# A nanobody against a cupin domain

The surface covered by this nanobody was a stretch of β-strands and adjoining loops, rich in aromatic side chains, on a cupin type-2 domain-containing protein.

Here was the target: MNKENLTKKLKEEGFVNVYEWHDEPDTEYPEHAHKGAAALYILEGGVALDIGDEKIELREGDRFDVPAGKSHTAKVGSTGCIFLVGEMIEGDS

And here was the starting binder: DVQLQESGGGLVQAGGSLRLSCAASGSSISSYYVGWWRQAPGKEREFVARIRVGRSPLLADSVKGRFTISIDSAENTLALQMNRLKPEDTAVYYCFAFQFGLYWGQGTQVTVSS

Every structure and outcome you will meet was computed, not measured. Residues were numbered sequentially along each chain, without an antibody scheme. Each mutant was built from the current lead, the best design up to that point, and compared with it.

## 1. p.Tyr33Asp/p.Phe100Tyr

The binder's Tyr33, in CDR1, lay against target Trp21 and Tyr29 and hydrogen-bonded to Glu24 and Thr27. Its Phe100, in CDR3, reached a largely hydrophobic pocket including target Tyr29, Leu40, Ala74 and Phe83.

Together, the replacements left the binder about equally potent in the prediction, and the starting design stayed. The mutant could not be placed reliably, so contacts could not explain the tie.

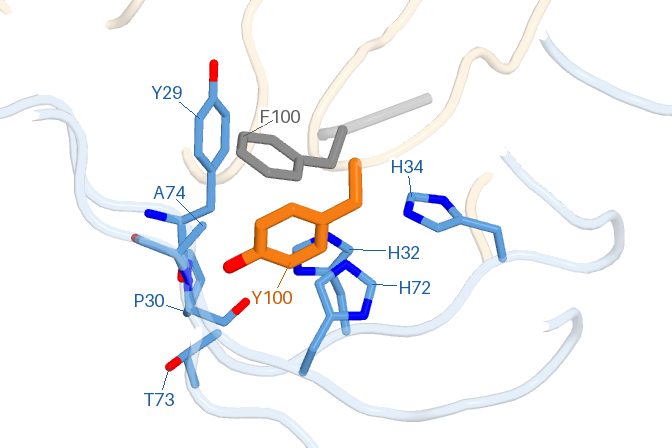
Here p.Phe100Tyr is overlaid on the earlier pose, with the old side chain gray, the new one orange, and target residues including Tyr29, His32 and Ala74 blue. Throughout, dashed lines are the polar contacts of just the one model drawn; the text goes by what most predictions agree on, which may be fewer bonds.

## 2. p.Gln99Glu/p.Phe100Asp

This pair put two acids into CDR3. Binder Gln99 had rested on target Tyr29 and His32, beside the pocket occupant at position 100.

The pair was predicted to hinder binding and was dropped. No trustworthy pose emerged, although burying a charge in that pocket would plausibly be costly.

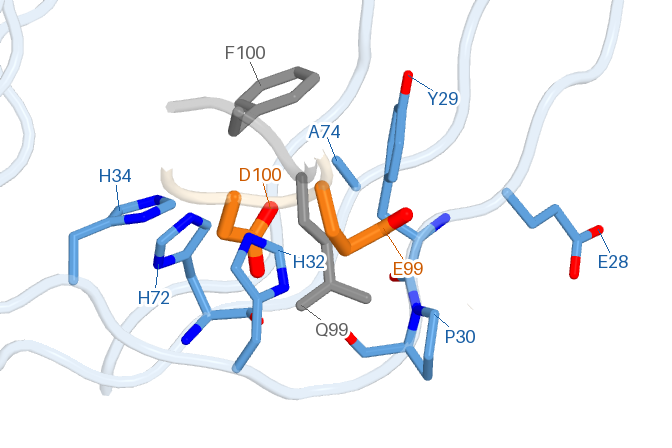
The p.Gln99Glu/p.Phe100Asp pair is overlaid on the earlier pose near target Tyr29, His32 and His34.

## 3. p.Gln99Gly

Here binder Gln99 lost the side chain that met target Tyr29 and His32.

Modelled complex formation seemed essentially unaffected, so the current lead stood. Glycine kept a backbone hydrogen bond to target His32 and made one to His34, suggesting that the main chain did much of the work here.

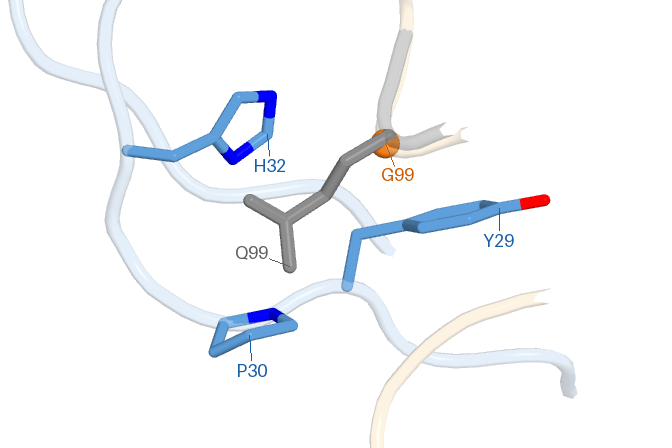
The p.Gln99Gly site appears with target Tyr29, Pro30 and His32.

## 4. p.Phe100Leu/p.Leu102Gly

Both replacements trimmed CDR3. Binder Phe100 had filled the pocket, while Leu102 leaned on target Tyr19 and made backbone hydrogen bonds to Tyr19 and Glu87.

Predicted affinity increased, and this mutant became the current lead. Leu100 still reached target Tyr29, Leu40, Ala74 and Phe83, and Gly102 kept the backbone bonds. Binder Phe96 now met target Tyr19, binder Phe98 met target Val85, and binder Glu44 formed a salt bridge with target Lys11. Perhaps the slimmer loop settled better, though neither replacement was tested alone.

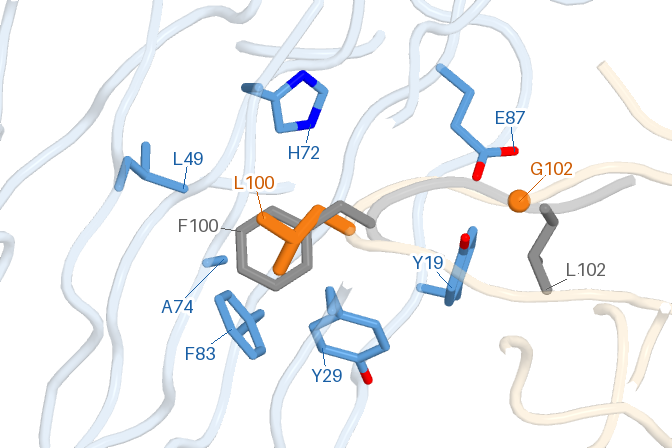
The p.Phe100Leu/p.Leu102Gly pair appears with target Tyr19, Tyr29, Phe83 and Glu87.

## 5. p.Phe98Leu/p.Gly101Gln

In CDR3, Phe98 sat among target Tyr19, Trp21, Tyr29 and Val85, whereas Gly101 only brushed the surface around target His34 and Glu87.

The pair was a large loss for predicted binding and was discarded. Its pose was uncertain. Removing a ring from that aromatic cluster may have hurt, but the glutamine could also have contributed.

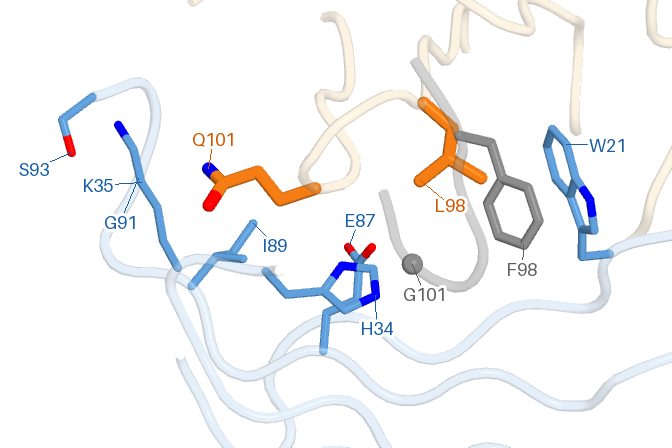
The p.Phe98Leu/p.Gly101Gln pair appears with target Trp21, His34 and Glu87.

## 6. p.Phe96Tyr/p.Gly101Ser

Each replacement brought a hydroxyl into CDR3, where Phe96 touched target Tyr19 and Trp21 and Gly101 made little contact.

The computed potency was about the same, and neither was kept. Ser101 met target His34 and hydrogen-bonded to Glu87, while binder Tyr96 retained only target Trp21. A gain and a loss may have cancelled.

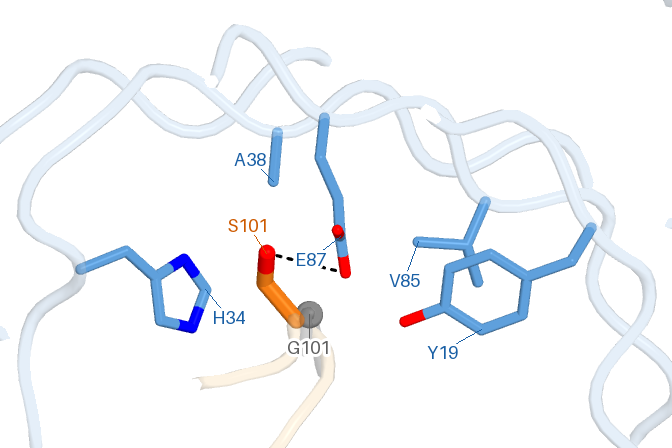
The p.Gly101Ser replacement appears with target Tyr19, His34 and Glu87.

## 7. p.Ser31Pro

Over in CDR1, Ser31 rested against target Pro30.

For this binder, proline was predicted to hinder binding, so serine stayed. Pro31 only grazed target Pro30, which binder Tyr32 now touched, and binder Arg52 lost its hydrogen bond to the target's Glu28 backbone. Proline's rigidity may have shifted the neighboring loops.

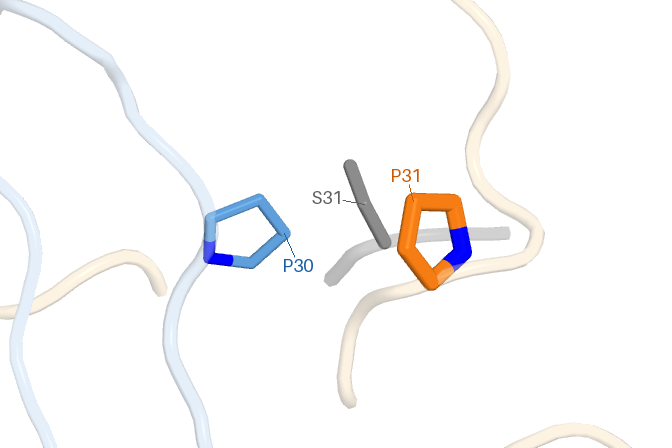
The p.Ser31Pro replacement appears beside target Pro30.

## 8. p.Gly101Tyr

Now a large ring replaced binder Gly101, which had skimmed target Tyr19, His34, Val85 and Glu87.

Tyrosine seemed to favor complex formation in the model, and it joined the current lead. It lay against target His34, Gly36, Ala37 and Glu87 and hydrogen-bonded to the Met88 backbone. Filling that unused space apparently outweighed losses elsewhere, including the salt bridge to target Lys11.

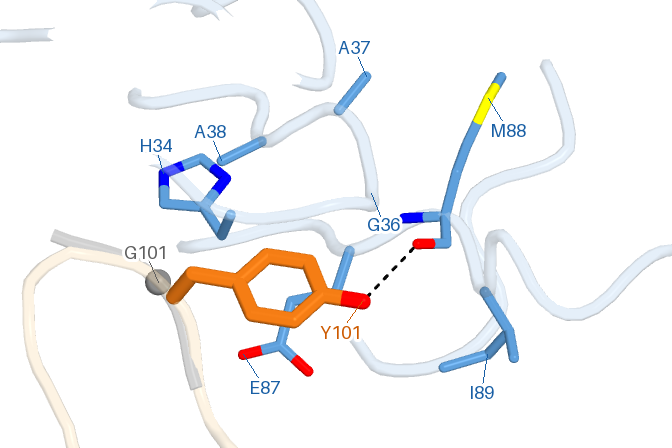
The p.Gly101Tyr replacement appears with target His34, Gly36, Ala37, Glu87 and Met88.

## 9. p.Tyr33Phe/p.Arg55Gly

Both binder residues engaged target Glu24, Tyr33 by a hydrogen bond and CDR2's Arg55 by a salt bridge. The tyrosine also touched target Trp21, Thr27 and Tyr29.

Predicted affinity rose, and both replacements were carried forward. Phe33 preserved the ring contacts, Gly55 made no lasting contact, and both links to Glu24 vanished. Such polar links may barely repay the cost of shedding water, but the contacts did not establish why this pair helped.

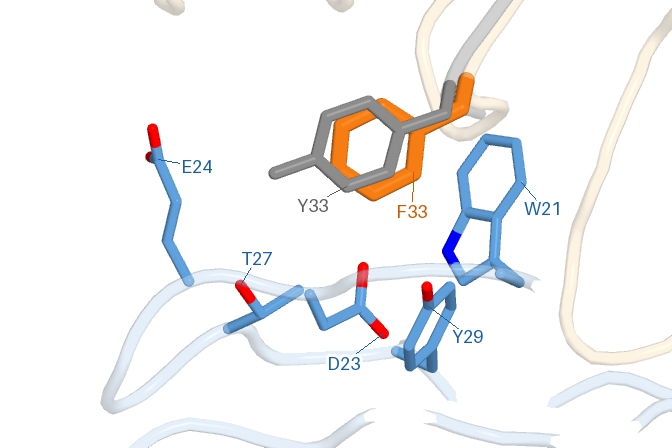
The p.Tyr33Phe replacement appears with target Trp21, Glu24, Thr27 and Tyr29.

## 10. p.Gln99Tyr

Binder Gln99 still lay on target Tyr29 and His32, its backbone bonded to the latter.

Tyrosine was a loss for predicted binding and was set aside. Yet it kept those contacts, added packing against target Pro30 and hydrogen-bonded to that residue's backbone. The contacts left this outcome unexplained.

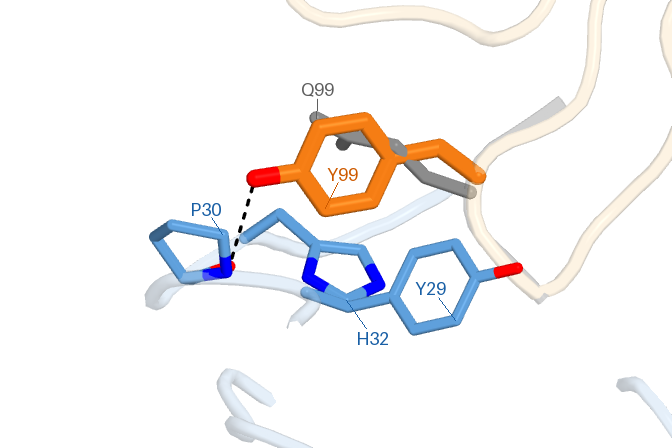
The p.Gln99Tyr replacement appears with target Tyr29, Pro30 and His32.

## 11. p.Ser31Thr/p.Phe98Thr

By now binder Ser31 scarcely reached target Pro30, while binder Phe98 spanned target Tyr19, Trp21, Tyr29 and Val85.

The pair rendered the binder far less potent in the prediction and was dropped. Thr31 settled onto target Pro30, but Thr98 held only target Trp21, and binder Tyr101 and Gly102 lost hydrogen bonds to target Met88 and Tyr19, respectively. The missing ring had probably helped seat the whole loop.

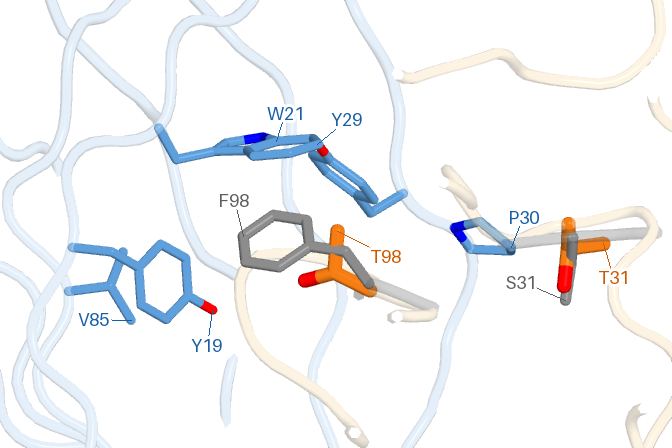
The p.Ser31Thr/p.Phe98Thr pair appears with target Tyr19, Trp21, Tyr29 and Pro30.

## 12. p.Arg50Ser/p.Phe96Trp

In CDR2, Arg50 lay along target Trp21 and hydrogen-bonded to the His22 backbone. Binder Phe96 touched target Tyr19 and Trp21.

The pair was computed to be roughly binding-neutral, leaving the current lead unchanged. Ser50 kept the packing but lost the hydrogen bond. Trp96 kept both partners and gained a hydrogen bond to target Tyr19, and binder Phe47 reached target Trp21. These changes may have balanced out.

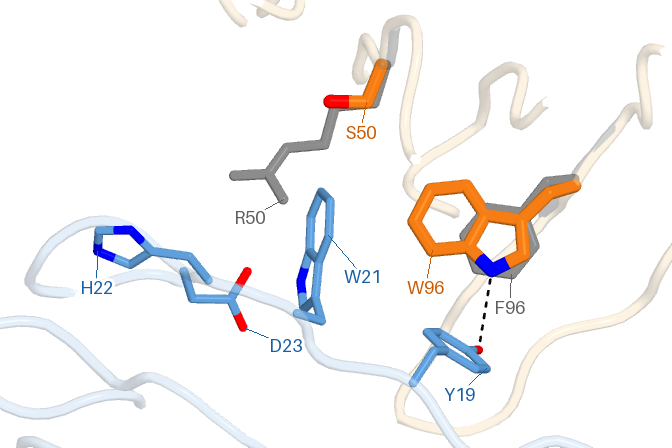
The p.Arg50Ser/p.Phe96Trp pair appears with target Tyr19, Trp21 and His22.

## 13. p.Arg50Gln

This time binder Arg50, the partner of target Trp21 and His22, changed alone.

Glutamine seemed to disfavor modelled complex formation, so arginine stayed. Gln50 touched target Trp21 but missed the His22 backbone. That bond probably mattered, and the previous mutant's new contacts may have masked its loss.

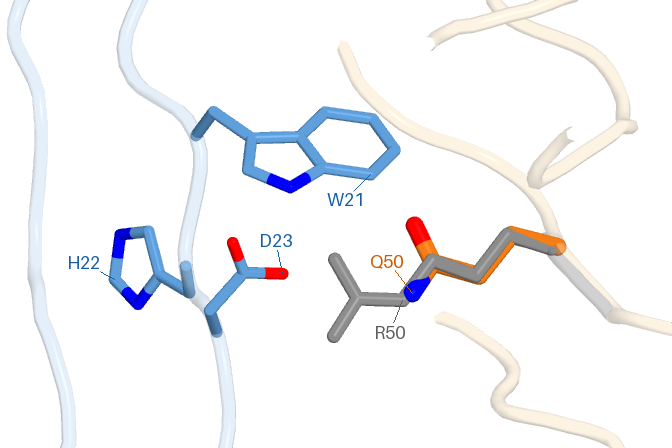
The p.Arg50Gln replacement appears with target Trp21, His22 and Asp23.

## 14. p.Phe33Trp/p.Gly102Ser

Both positions grew. Binder Phe33 had fitted against target Trp21, Thr27 and Tyr29, and binder Gly102 had made backbone bonds to target Tyr19 and Glu87.

Predicted affinity decreased sharply, and the current lead held. Trp33 hydrogen-bonded to target Asp23 and Tyr29, and Ser102 to target Asn17 and Glu87. However, target Tyr19 lost its bond to position 102 and its packing with binder Trp37 and Phe96, and binder Phe98 left target Val85. Extra bulk at either position may have loosened the central packing.

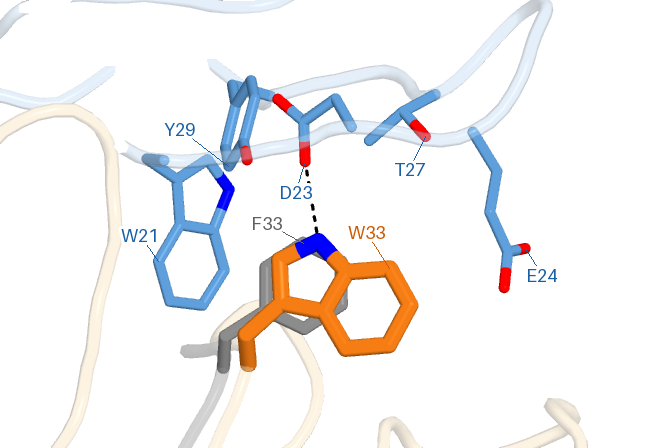
The p.Phe33Trp replacement appears with target Trp21, Asp23, Glu24 and Tyr29.

## 15. p.Phe96Pro/p.Tyr101Thr

This mutant exchanged two CDR3 rings. Phe96 had covered target Tyr19 and Trp21, and Tyr101 had lain across target His34, Gly36, Ala37, Ala38 and Glu87.

The pair was a large loss for computed binding and was rejected. Without a dependable pose, we could only suspect lost packing or a loop distorted by proline.

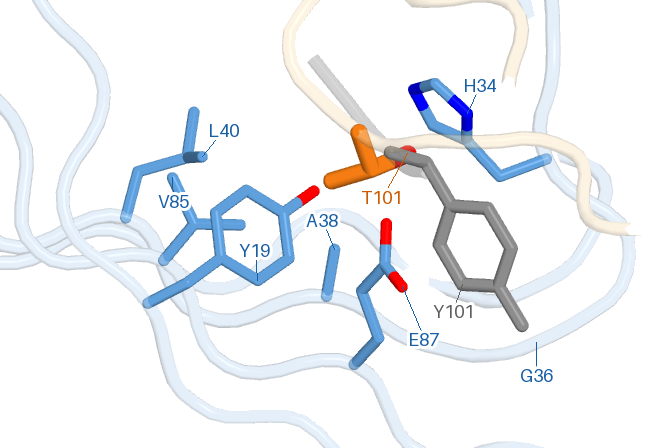
The p.Tyr101Thr replacement appears with target His34, Gly36, Ala38 and Glu87.

## 16. p.Phe96Leu/p.Tyr101Phe

The same binder positions took hydrophobic side chains. Recall that Phe96 touched target Tyr19 and Trp21, and that Tyr101 hydrogen-bonded to the target's Met88 backbone.

The prediction made this binder far less potent, and it was not kept. Leu96 hardly reached target Trp21, while Phe101 retained most of its packing but lost the bond to target Met88. Either change, or both, could have been responsible.

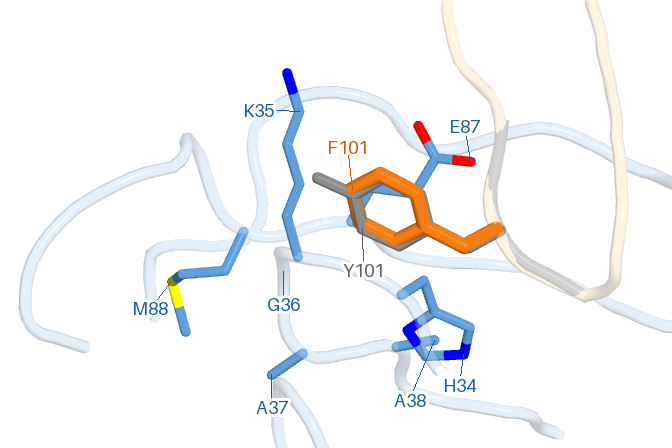
The p.Tyr101Phe replacement appears with target His34, Gly36, Glu87 and Met88.

## What the predictions favored

The best design was mutant 9, carrying p.Tyr33Phe/p.Arg55Gly/p.Phe100Leu/p.Gly101Tyr/p.Leu102Gly. Its predicted binding was far better than that of the starting binder, and its interface was modelled with confidence.

Its sequence was: DVQLQESGGGLVQAGGSLRLSCAASGSSISSYFVGWWRQAPGKEREFVARIRVGGSPLLADSVKGRFTISIDSAENTLALQMNRLKPEDTAVYYCFAFQLYGYWGQGTQVTVSS

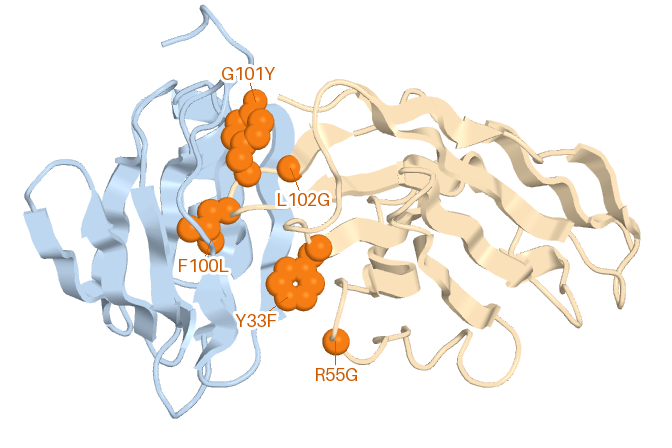
The whole final complex shows the target in pale blue, the binder in pale orange, and the side chains changed from the start as orange spheres.

So what did this target want? The predictions favored aromatic rings at binder positions 33, 96 and 98, against target Tyr19, Trp21 and Tyr29. Phenylalanine served at all three, with framework Trp37 and Trp104 also meeting target Tyr19. Single replacements supported tyrosine at 101, reaching the target's His34 loop and Met88 backbone, and arginine at 50, reaching its His22 backbone.

Leucine in the pocket at 100 and glycine at 102 were favored as a pair. Binder position 99 accepted glutamine or glycine, both offering a backbone bond to target His32, while the links to target Glu24 appeared dispensable.

The predictions argued against proline at binder position 31, glutamine at 50 and tyrosine at 99. On the evidence of paired replacements, they also discouraged acids at 99 and 100, enlarging 33 and 102 together, and giving up the ring at 96 or 98.